# Reading an antibody interface on a clostridial FeoA-like domain

An alanine on a strand of the target, a ferrous iron transporter FeoA-like domain-containing protein from Clostridia, pairs its backbone directly with CDR-H3 of this antibody Fv. On one side lies a basic patch facing the heavy chain, and on the other a helix facing the light chain.

Target sequence: MQALSTAAPGKVYTIKWMFGLPEVLDIIRNCQIEEGSEIRVFEKFNGGLIIGNKHKRIAISDDAAARIQV

Starting Fv: VH: EVQLVESGGGLVKPGGSLRLSCAASGFNFSFSIAHWVRQTPEKRLEWVATIDPDESDIYFPDSVKGRFTISRDNAKNSLYLQMNSLRAEDTAVYYCAREWYYLNYDKFEYKEVWGQGTTVTVSS VL: DIVMTQTPLSLSVTPGQPASISCKSSQRLQKKYRVNFLNWYLQKPGQSPQLLIYYAKYRASGVPDRFSGSGSGTDFTLKISRVEAEDVGVYYCMQDVEYPLTFGGGTKVEIK

Predicted complex (target, then binder):
């Protein structure tokens, strides 16, 4: 289990749990990015990473990614 | 600066075909969901097509299904709408739009950008 | 298809006064989680539509705090606390909960 912020580009991870404001988490979960789901790390950039699935992709900052365990 | 520029509009007879292009610049949109939305002469906004980043899911309303196709070229940061069997009711200003999501700290941001539009007139 | 009904069709507002626009949907715009998939757009004269509010209540980047959205389920409201000259144009609501994506008919706001 590792923080999403340390994940490698091109790899697929299963989300274990997410910390955050309930309202924000509900928005992310409506993108099918939720506990138990698979996500791919498409790219890392300075300060964040691009994650997602076949339907949605989200740019996520390192700070936010650190609160998601995969 | 992020920009979307549509092109390829024009005058075409009913039953004709037209291919619209949307060039994106200022950002890599390969991960964005892309849309075509049209605005009729009566100023109604109508959704026309959606394509996922990897082209796996493509959606159309019944009014254009079977006549229009949507595609994208992520290497060129470009979006296309092929319109066949055009009808008078397809007359509109056609906009492309791209959306993406950004999560920063405790703030979720939804980003959406629209082009300036290209005019399609279908008339005898 | 989800029908989006906006009222009023037009509004004439004295500068500095509040304005309120209603959008009703024929079906609920909330899915499994507590998010309402309702966007508001402003189309200023001669321009393309621009996003003002997403998910019923969140302001898009760069949108002044005099704009606010509220509502849930099927009833949604856009408020402008003090209308300015730059706020003139046509306002549209749109649902993004299910295909086909559908827009309201628009509300024209002008200064009197």
């Amino acid at each position: 289990m590792q923080a999403l912020s340390t994940a490698a580009p091109g790899k697929v991870y299963t989300i274990k749990w997410m910390f955050g404001l309930p309202e924000v988490l509900d928005i992310i979960r409506n993108c099918q990015i939720e506990e138990g789901s698979e996500i791919r790390v498409f790219e890392k950039f300075n300060g964040g990473l691009i994650i997602g699935n076949k339907h949605k992709r989200i740019a996520i900052s390192d700070d936010a990614a650190a609160r998601i365990q995969v | 600066e992020v920009q979307l520029v549509e092109s390829g509009g024009g005058l075409v007879k009913p039953g004709g075909s037209l291919r619209l292009s949307c060039a994106a610049s200022g950002f890599n949109f390969s991960f964005s969901i892309a849309h075509w939305v049209r605005q009729t002469p009566e100023k109604r906004l109508e959704w026309v097509a959606t394509i996922d980043p990897d082209e796996s899911d493509i959606y159309f309303p019944d009014s254009v299904k079977g006549r229009f196709t949507i595609s994208r070229d992520n290497a060129k940061n470009s979006l296309y709408l092929q319109m066949n069997s055009l009808r008078a009711e397809d007359t509109a200003v056609y906009y492309c739009a791209r959306e993406w999501y950004y999560l920063n700290y405790d703030k979720f941001e939804y980003k959406e950008v629209w082009g300036q539009g290209t005019t399609v007139t279908v008339s005898s | 298809d989800i029908v989006m009904t906006q009222t009023p069709l037009s509004l004439s507002v004295t500068p500095g006064q509040p304005a309120s626009i209603s959008c009703k949907s024929s079906q609920r715009l909330q899915k499994k989680y507590r998010v309402n998939f309702l966007n508001w757009y402003l189309q200023k004269p001669g321009q393309s539509p621009q996003l003002l509010i997403y998910y019923a209540k969140y302001r898009a980047s760069g949108v002044p705090d005099r704009f606010s959205g509220s509502g849930s389920g099927t009833d949604f409201t856009l408020k402008i606390s003090r209308v300015e000259a730059e706020d003139v144009g046509v306002y549209y609501c749109m649902q993004d909960v299910e295909y086909p994506l559908t827009f309201g008919g628009g509300t024209k706001v002008e200064i009197k």

All structures and binding outcomes here are computed predictions, with no affinity measurements behind them. Binder residues carry H: or L: for the heavy or light chain, target residues have no prefix, and numbering is sequential along each chain, not by an antibody scheme. Each round edits the parent, the best design so far.

## Round 1: L:Y33K

Following L:Y33K, predicted binding is severely impaired. In the parent, L:Tyr33 of CDR-L1 lies against Asp26, Arg29 and Asn30 and hydrogen-bonds to Glu34. Lysine might seem to suit the acids, but the variant cannot be placed reliably, so blaming the missing ring is an inference. Tyrosine stays.

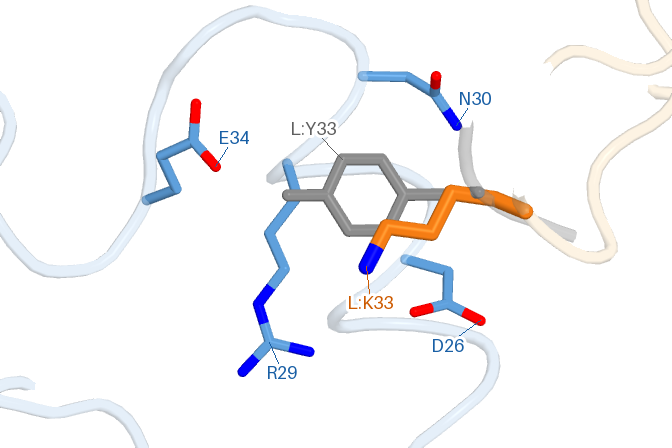
L:Y33K laid onto the parent's pose, with the old side chain gray, the new one orange, and target residues Asp26, Arg29, Asn30 and Glu34 blue. In every panel, a dashed line is a polar contact in that particular model; the text counts only contacts that most of the models share.

## Round 2: H:S56R

Set against the parent, H:S56R is predicted to be equivalent. H:Ser56 of CDR-H2 only grazes Lys54, and arginine finds no lasting partner despite its reach. The position looks peripheral, and the parent stands.

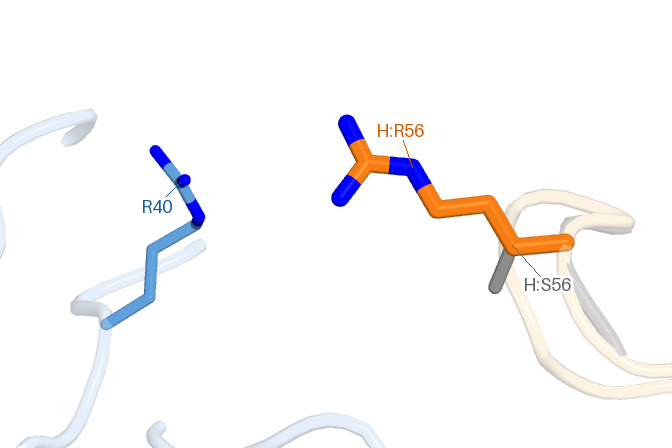
H:S56R near target Arg40, with the parent laid onto the variant's pose.

## Round 3: H:Y101F

For the H:Y101F variant, predicted affinity stays level. Without the hydroxyl, this CDR-H3 residue loses its hydrogen bond and packing with Lys56, but still rests on Ile58 and pairs with the Ala59 backbone. Those surviving contacts probably matter more. The edit is not kept.

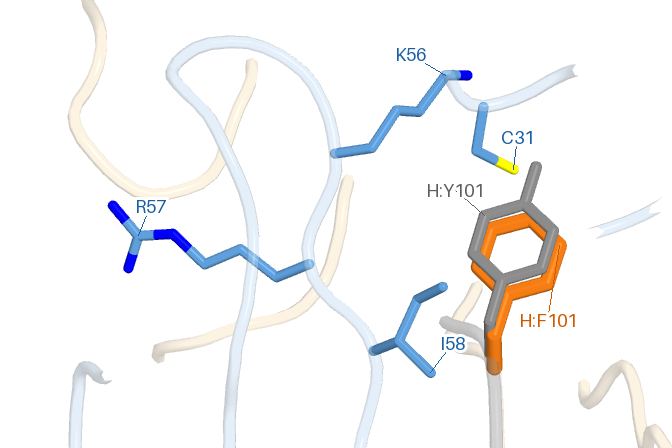
H:Y101F among target Cys31, Lys56, Arg57 and Ile58.

## Round 4: H:Y105W

After H:Y105W, modelled binding is essentially unchanged. H:Tyr105 of CDR-H3 leans on Asp63 and makes a backbone hydrogen bond to Ser61. Tryptophan spreads onto Arg67 as well but gives up that bond, apparently an even trade. The parent stays.

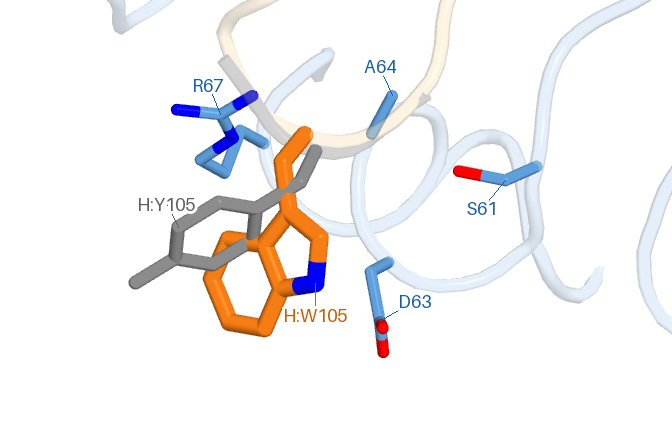
H:Y105W beside target Ser61, Asp63, Ala64 and Arg67.

## Round 5: H:Y105K

Compared with the parent, H:Y105K computes as about the same. Lysine makes backbone hydrogen bonds to Ser61 and Asp63 and lies along Asp63 and Arg67. Its positive charge close to Arg67 may cancel any benefit, and it is not carried forward.

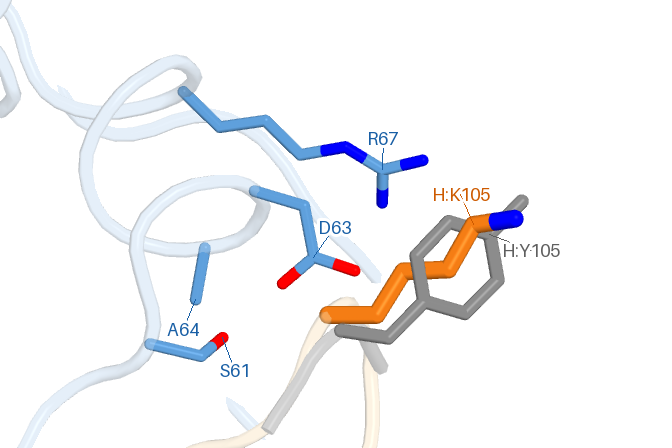
H:Y105K beside target Ser61, Asp63, Ala64 and Arg67.

## Round 6: L:Y33E

For L:Y33E, expected affinity falls sharply, and the edit is dropped. No trustworthy pose emerges, though glutamate would put an acid where tyrosine meets Asp26 and Glu34. Since both charges fail, repulsion alone is a poor explanation. More likely, this surface needs a broad ring with a polar tip.

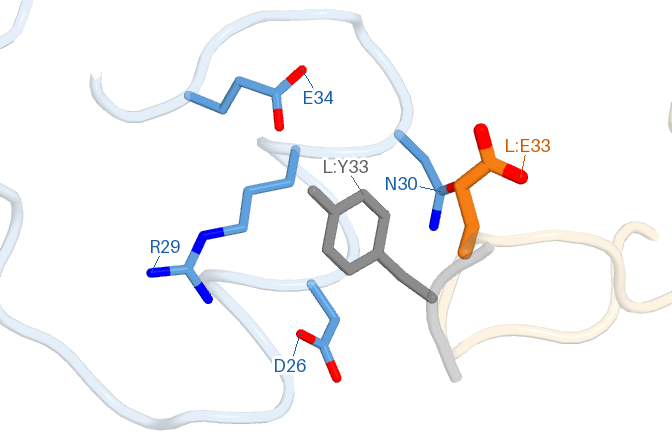
L:Y33E laid onto the parent's pose, by target Asp26, Arg29, Asn30 and Glu34.

## Round 7: H:Y105G

Following H:Y105G, predicted binding improves greatly, and this becomes the parent. The packing on Asp63 goes, but the backbone now bonds to Arg67 as well as Ser61. Nearby, H:Tyr102 gains contact with Ile60, while H:Asn104 loses its bond to Ser61. Tyrosine, tryptophan and lysine fare alike here, suggesting that glycine's small size or backbone freedom lets the loop settle in a way that none of them allows.

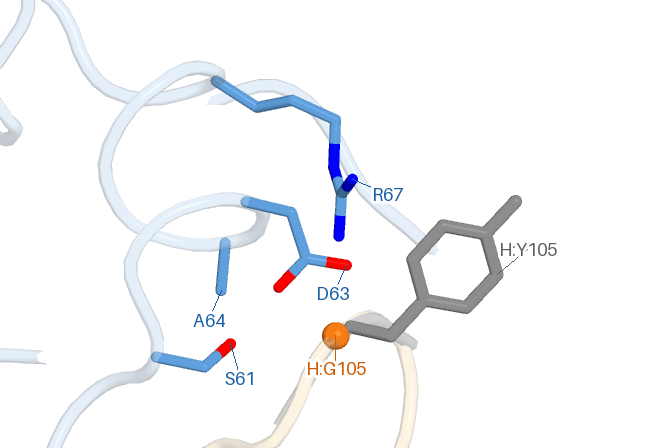
H:Y105G beside target Ser61, Asp63, Ala64 and Arg67.

## Round 8: H:D54W

Against the new parent, H:D54W is predicted to be worse and is set aside. H:Asp54 of CDR-H2 sits against Lys54, whereas tryptophan reaches Phe42 and Arg57. Meanwhile H:Asp57 loses its packing on His55, and H:Phe108 on Ile28. The indole may gain its contacts by unseating others.

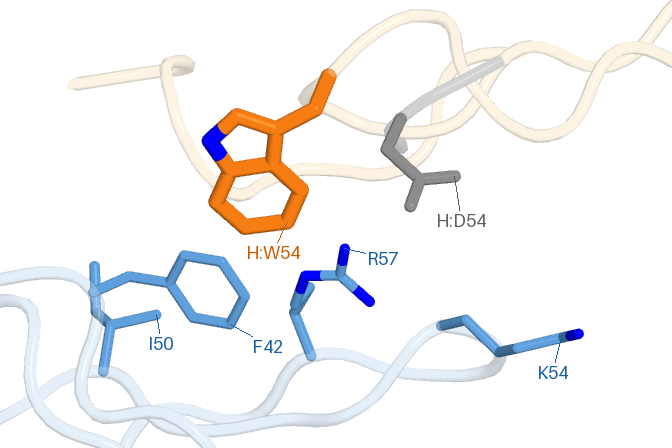
H:D54W among target Phe42, Ile50, Lys54 and Arg57.

## Round 9: L:F37R

With L:F37R, computed affinity holds level. L:Phe37 of CDR-L1 touches Asn30; arginine loses that contact and approaches the like-charged Lys56. Both changes look unfavorable, so the contacts do not explain the tolerance. Phenylalanine stays.

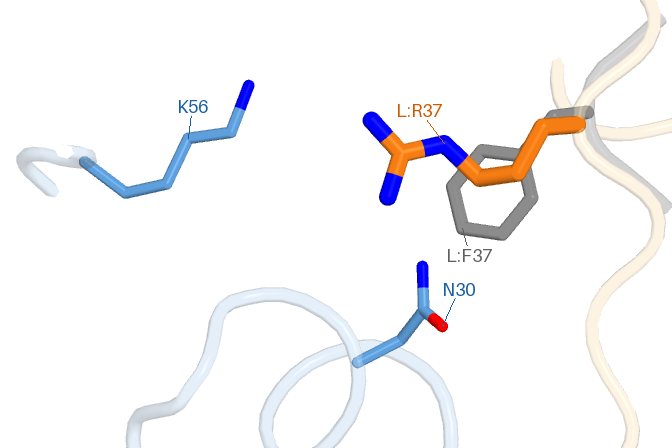
L:F37R near target Asn30 and Lys56.

## Round 10: H:Y102I

Following H:Y102I, the complex shows improved predicted binding, and the edit joins the parent. H:Tyr102 of CDR-H3 covers Ala59, Ile60 and Ser61, while isoleucine merely brushes Ile58 and Ala59, and H:Phe108 loses Ile28. Contacts alone cannot account for the gain. Perhaps a β-branched residue favors the extended backbone with which its neighbors pair to the target strand.

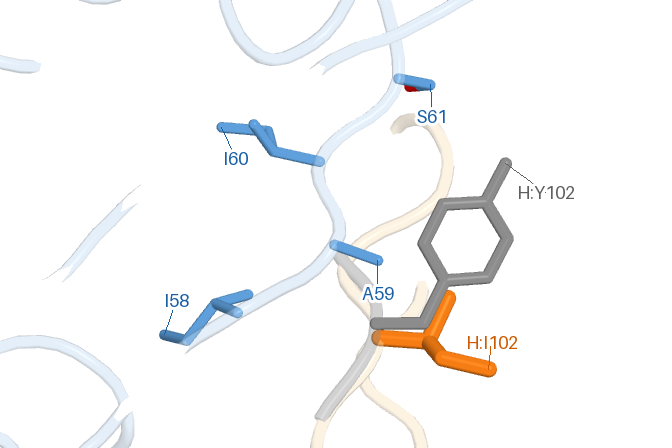
H:Y102I along target Ile58, Ala59, Ile60 and Ser61.

## Round 11: L:R34K

Relative to the parent, L:R34K is modelled as equivalent and is not kept. L:Arg34 of CDR-L1 forms a salt bridge with Asp26, which lysine scarcely reaches. That bridge seems to contribute little, as is common for exposed ion pairs.

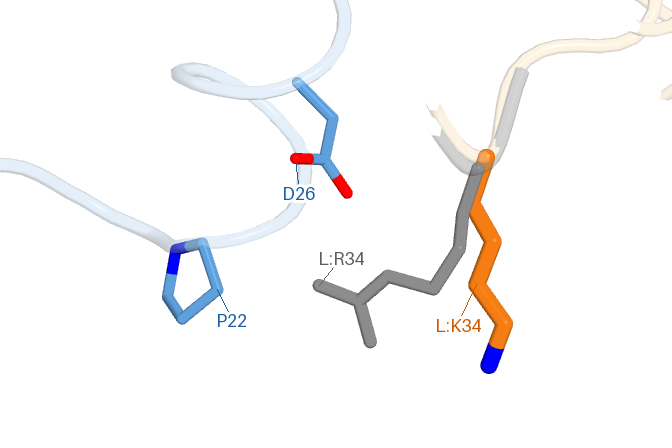
L:R34K near target Pro22 and Asp26.

## Round 12: L:Y55F

For the L:Y55F variant, predicted affinity falls, so tyrosine stays. Either ring at this CDR-L2 position rests on Ile27. The losses appear in the heavy chain: H:Asp52 and H:Asp57 stop bonding to His55, and H:Asp54 loses a salt bridge with Arg57, although H:Tyr101 gains contact with Cys31. The hydroxyl may help set the overall pose, but its local contacts do not show how.

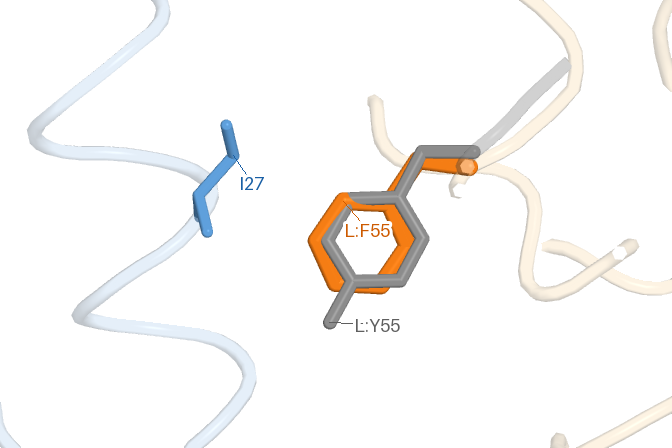
L:Y55F against target Ile27.

## Round 13: H:D52G

After H:D52G, modelled binding improves, giving a new parent. H:Asp52 of CDR-H2 hydrogen-bonds to His55, whereas glycine makes no persistent contact. H:Phe108 regains Ile28, but H:Phe31 leaves Phe42, and Lys56 loses both its packing with H:Ile33 and its salt bridge with H:Glu99. With so much lost, the reason is uncertain; a looser CDR-H2 may let CDR-H3 seat better.

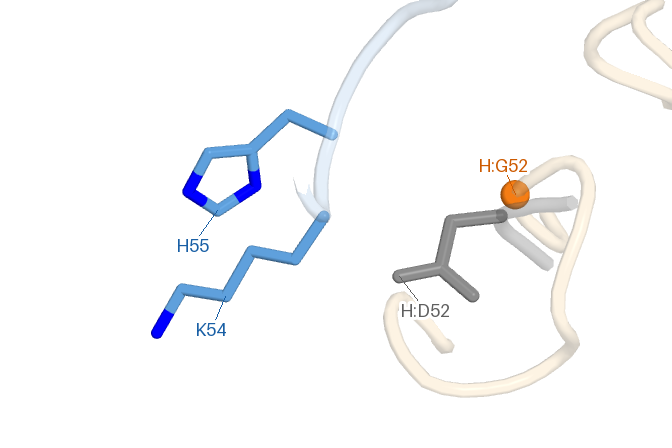
H:D52G near target Lys54 and His55.

## Round 14: H:Y110K

Set beside the parent, H:Y110K is predicted to bind about equally. Neither residue engages the target steadily from this part of CDR-H3. H:Ile33 recovers its contact with Lys56 to no evident advantage, and the parent stands.

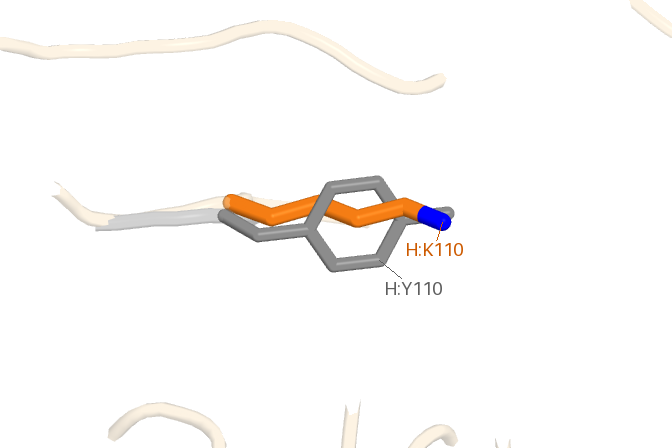
H:Y110K, with no target residue close enough to be drawn.

## Round 15: H:P53N

For H:P53N, expected affinity drops steeply, and proline stays. H:Pro53 of CDR-H2 rests on Arg57. Asparagine keeps that contact, adds a hydrogen bond to it and reaches Phe42. Other contacts appear too, including the H:Glu99 salt bridge with Lys56, but H:Asp57 loses its hold on His55. Proline's rigidity plausibly maintains a loop shape worth more than these additions.

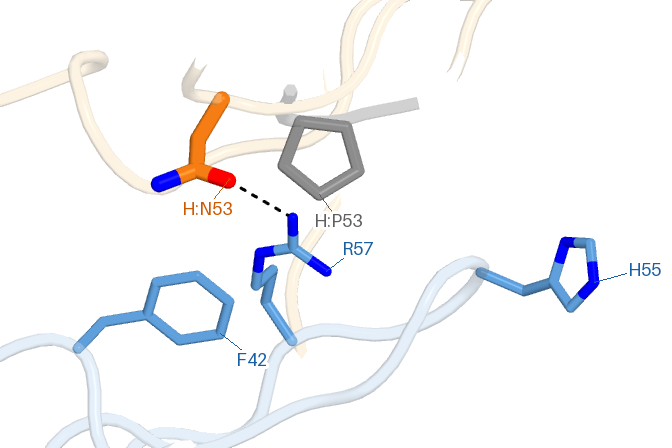
H:P53N among target Phe42, His55 and Arg57.

## The resulting Fv and its interface

The best design of the series carries H:Y105G, H:Y102I and H:D52G. It is predicted to bind far better than the start, with a confidently modelled interface.

Final Fv: VH: EVQLVESGGGLVKPGGSLRLSCAASGFNFSFSIAHWVRQTPEKRLEWVATIGPDESDIYFPDSVKGRFTISRDNAKNSLYLQMNSLRAEDTAVYYCAREWYILNGDKFEYKEVWGQGTTVTVSS VL: DIVMTQTPLSLSVTPGQPASISCKSSQRLQKKYRVNFLNWYLQKPGQSPQLLIYYAKYRASGVPDRFSGSGSGTDFTLKISRVEAEDVGVYYCMQDVEYPLTFGGGTKVEIK

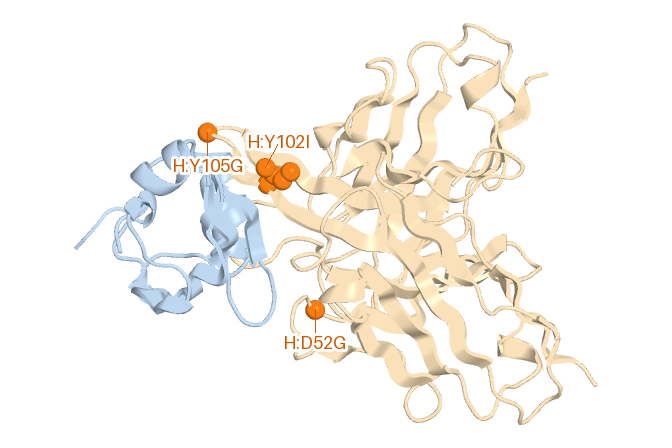
The whole final complex, target pale blue and binder pale orange, with the H:D52G, H:Y102I and H:Y105G positions as orange spheres.

The predictions favor a binder whose CDR-H3 pairs with the target strand, through the backbones of H:Tyr101 and H:Leu103 at Ala59 and Ser61. Hydrophobic side chains surround that pairing: a ring at H:101 on Ile58, H:Leu103 against Ile28, Ile60 and Ala64, and H:Phe108 on Ile27 and Ile28. The latter two are never edited, so their roles rest on the modelled contacts alone.

Along the target helix, the predictions favor tyrosine at L:33 and L:55. Within the heavy-chain loops, they prefer residues that seem to act through shape: glycine at H:105 and H:52, isoleucine at H:102 and proline at H:53. The substitutions tried at H:56, H:110, L:34 and L:37 make little difference.

The changes to avoid, on these predictions, are a charge at L:33, loss of the L:Tyr55 hydroxyl, a bulky ring at H:54 and asparagine in place of H:Pro53. An added contact is a poor guide on this surface unless the rest of the interface stays seated.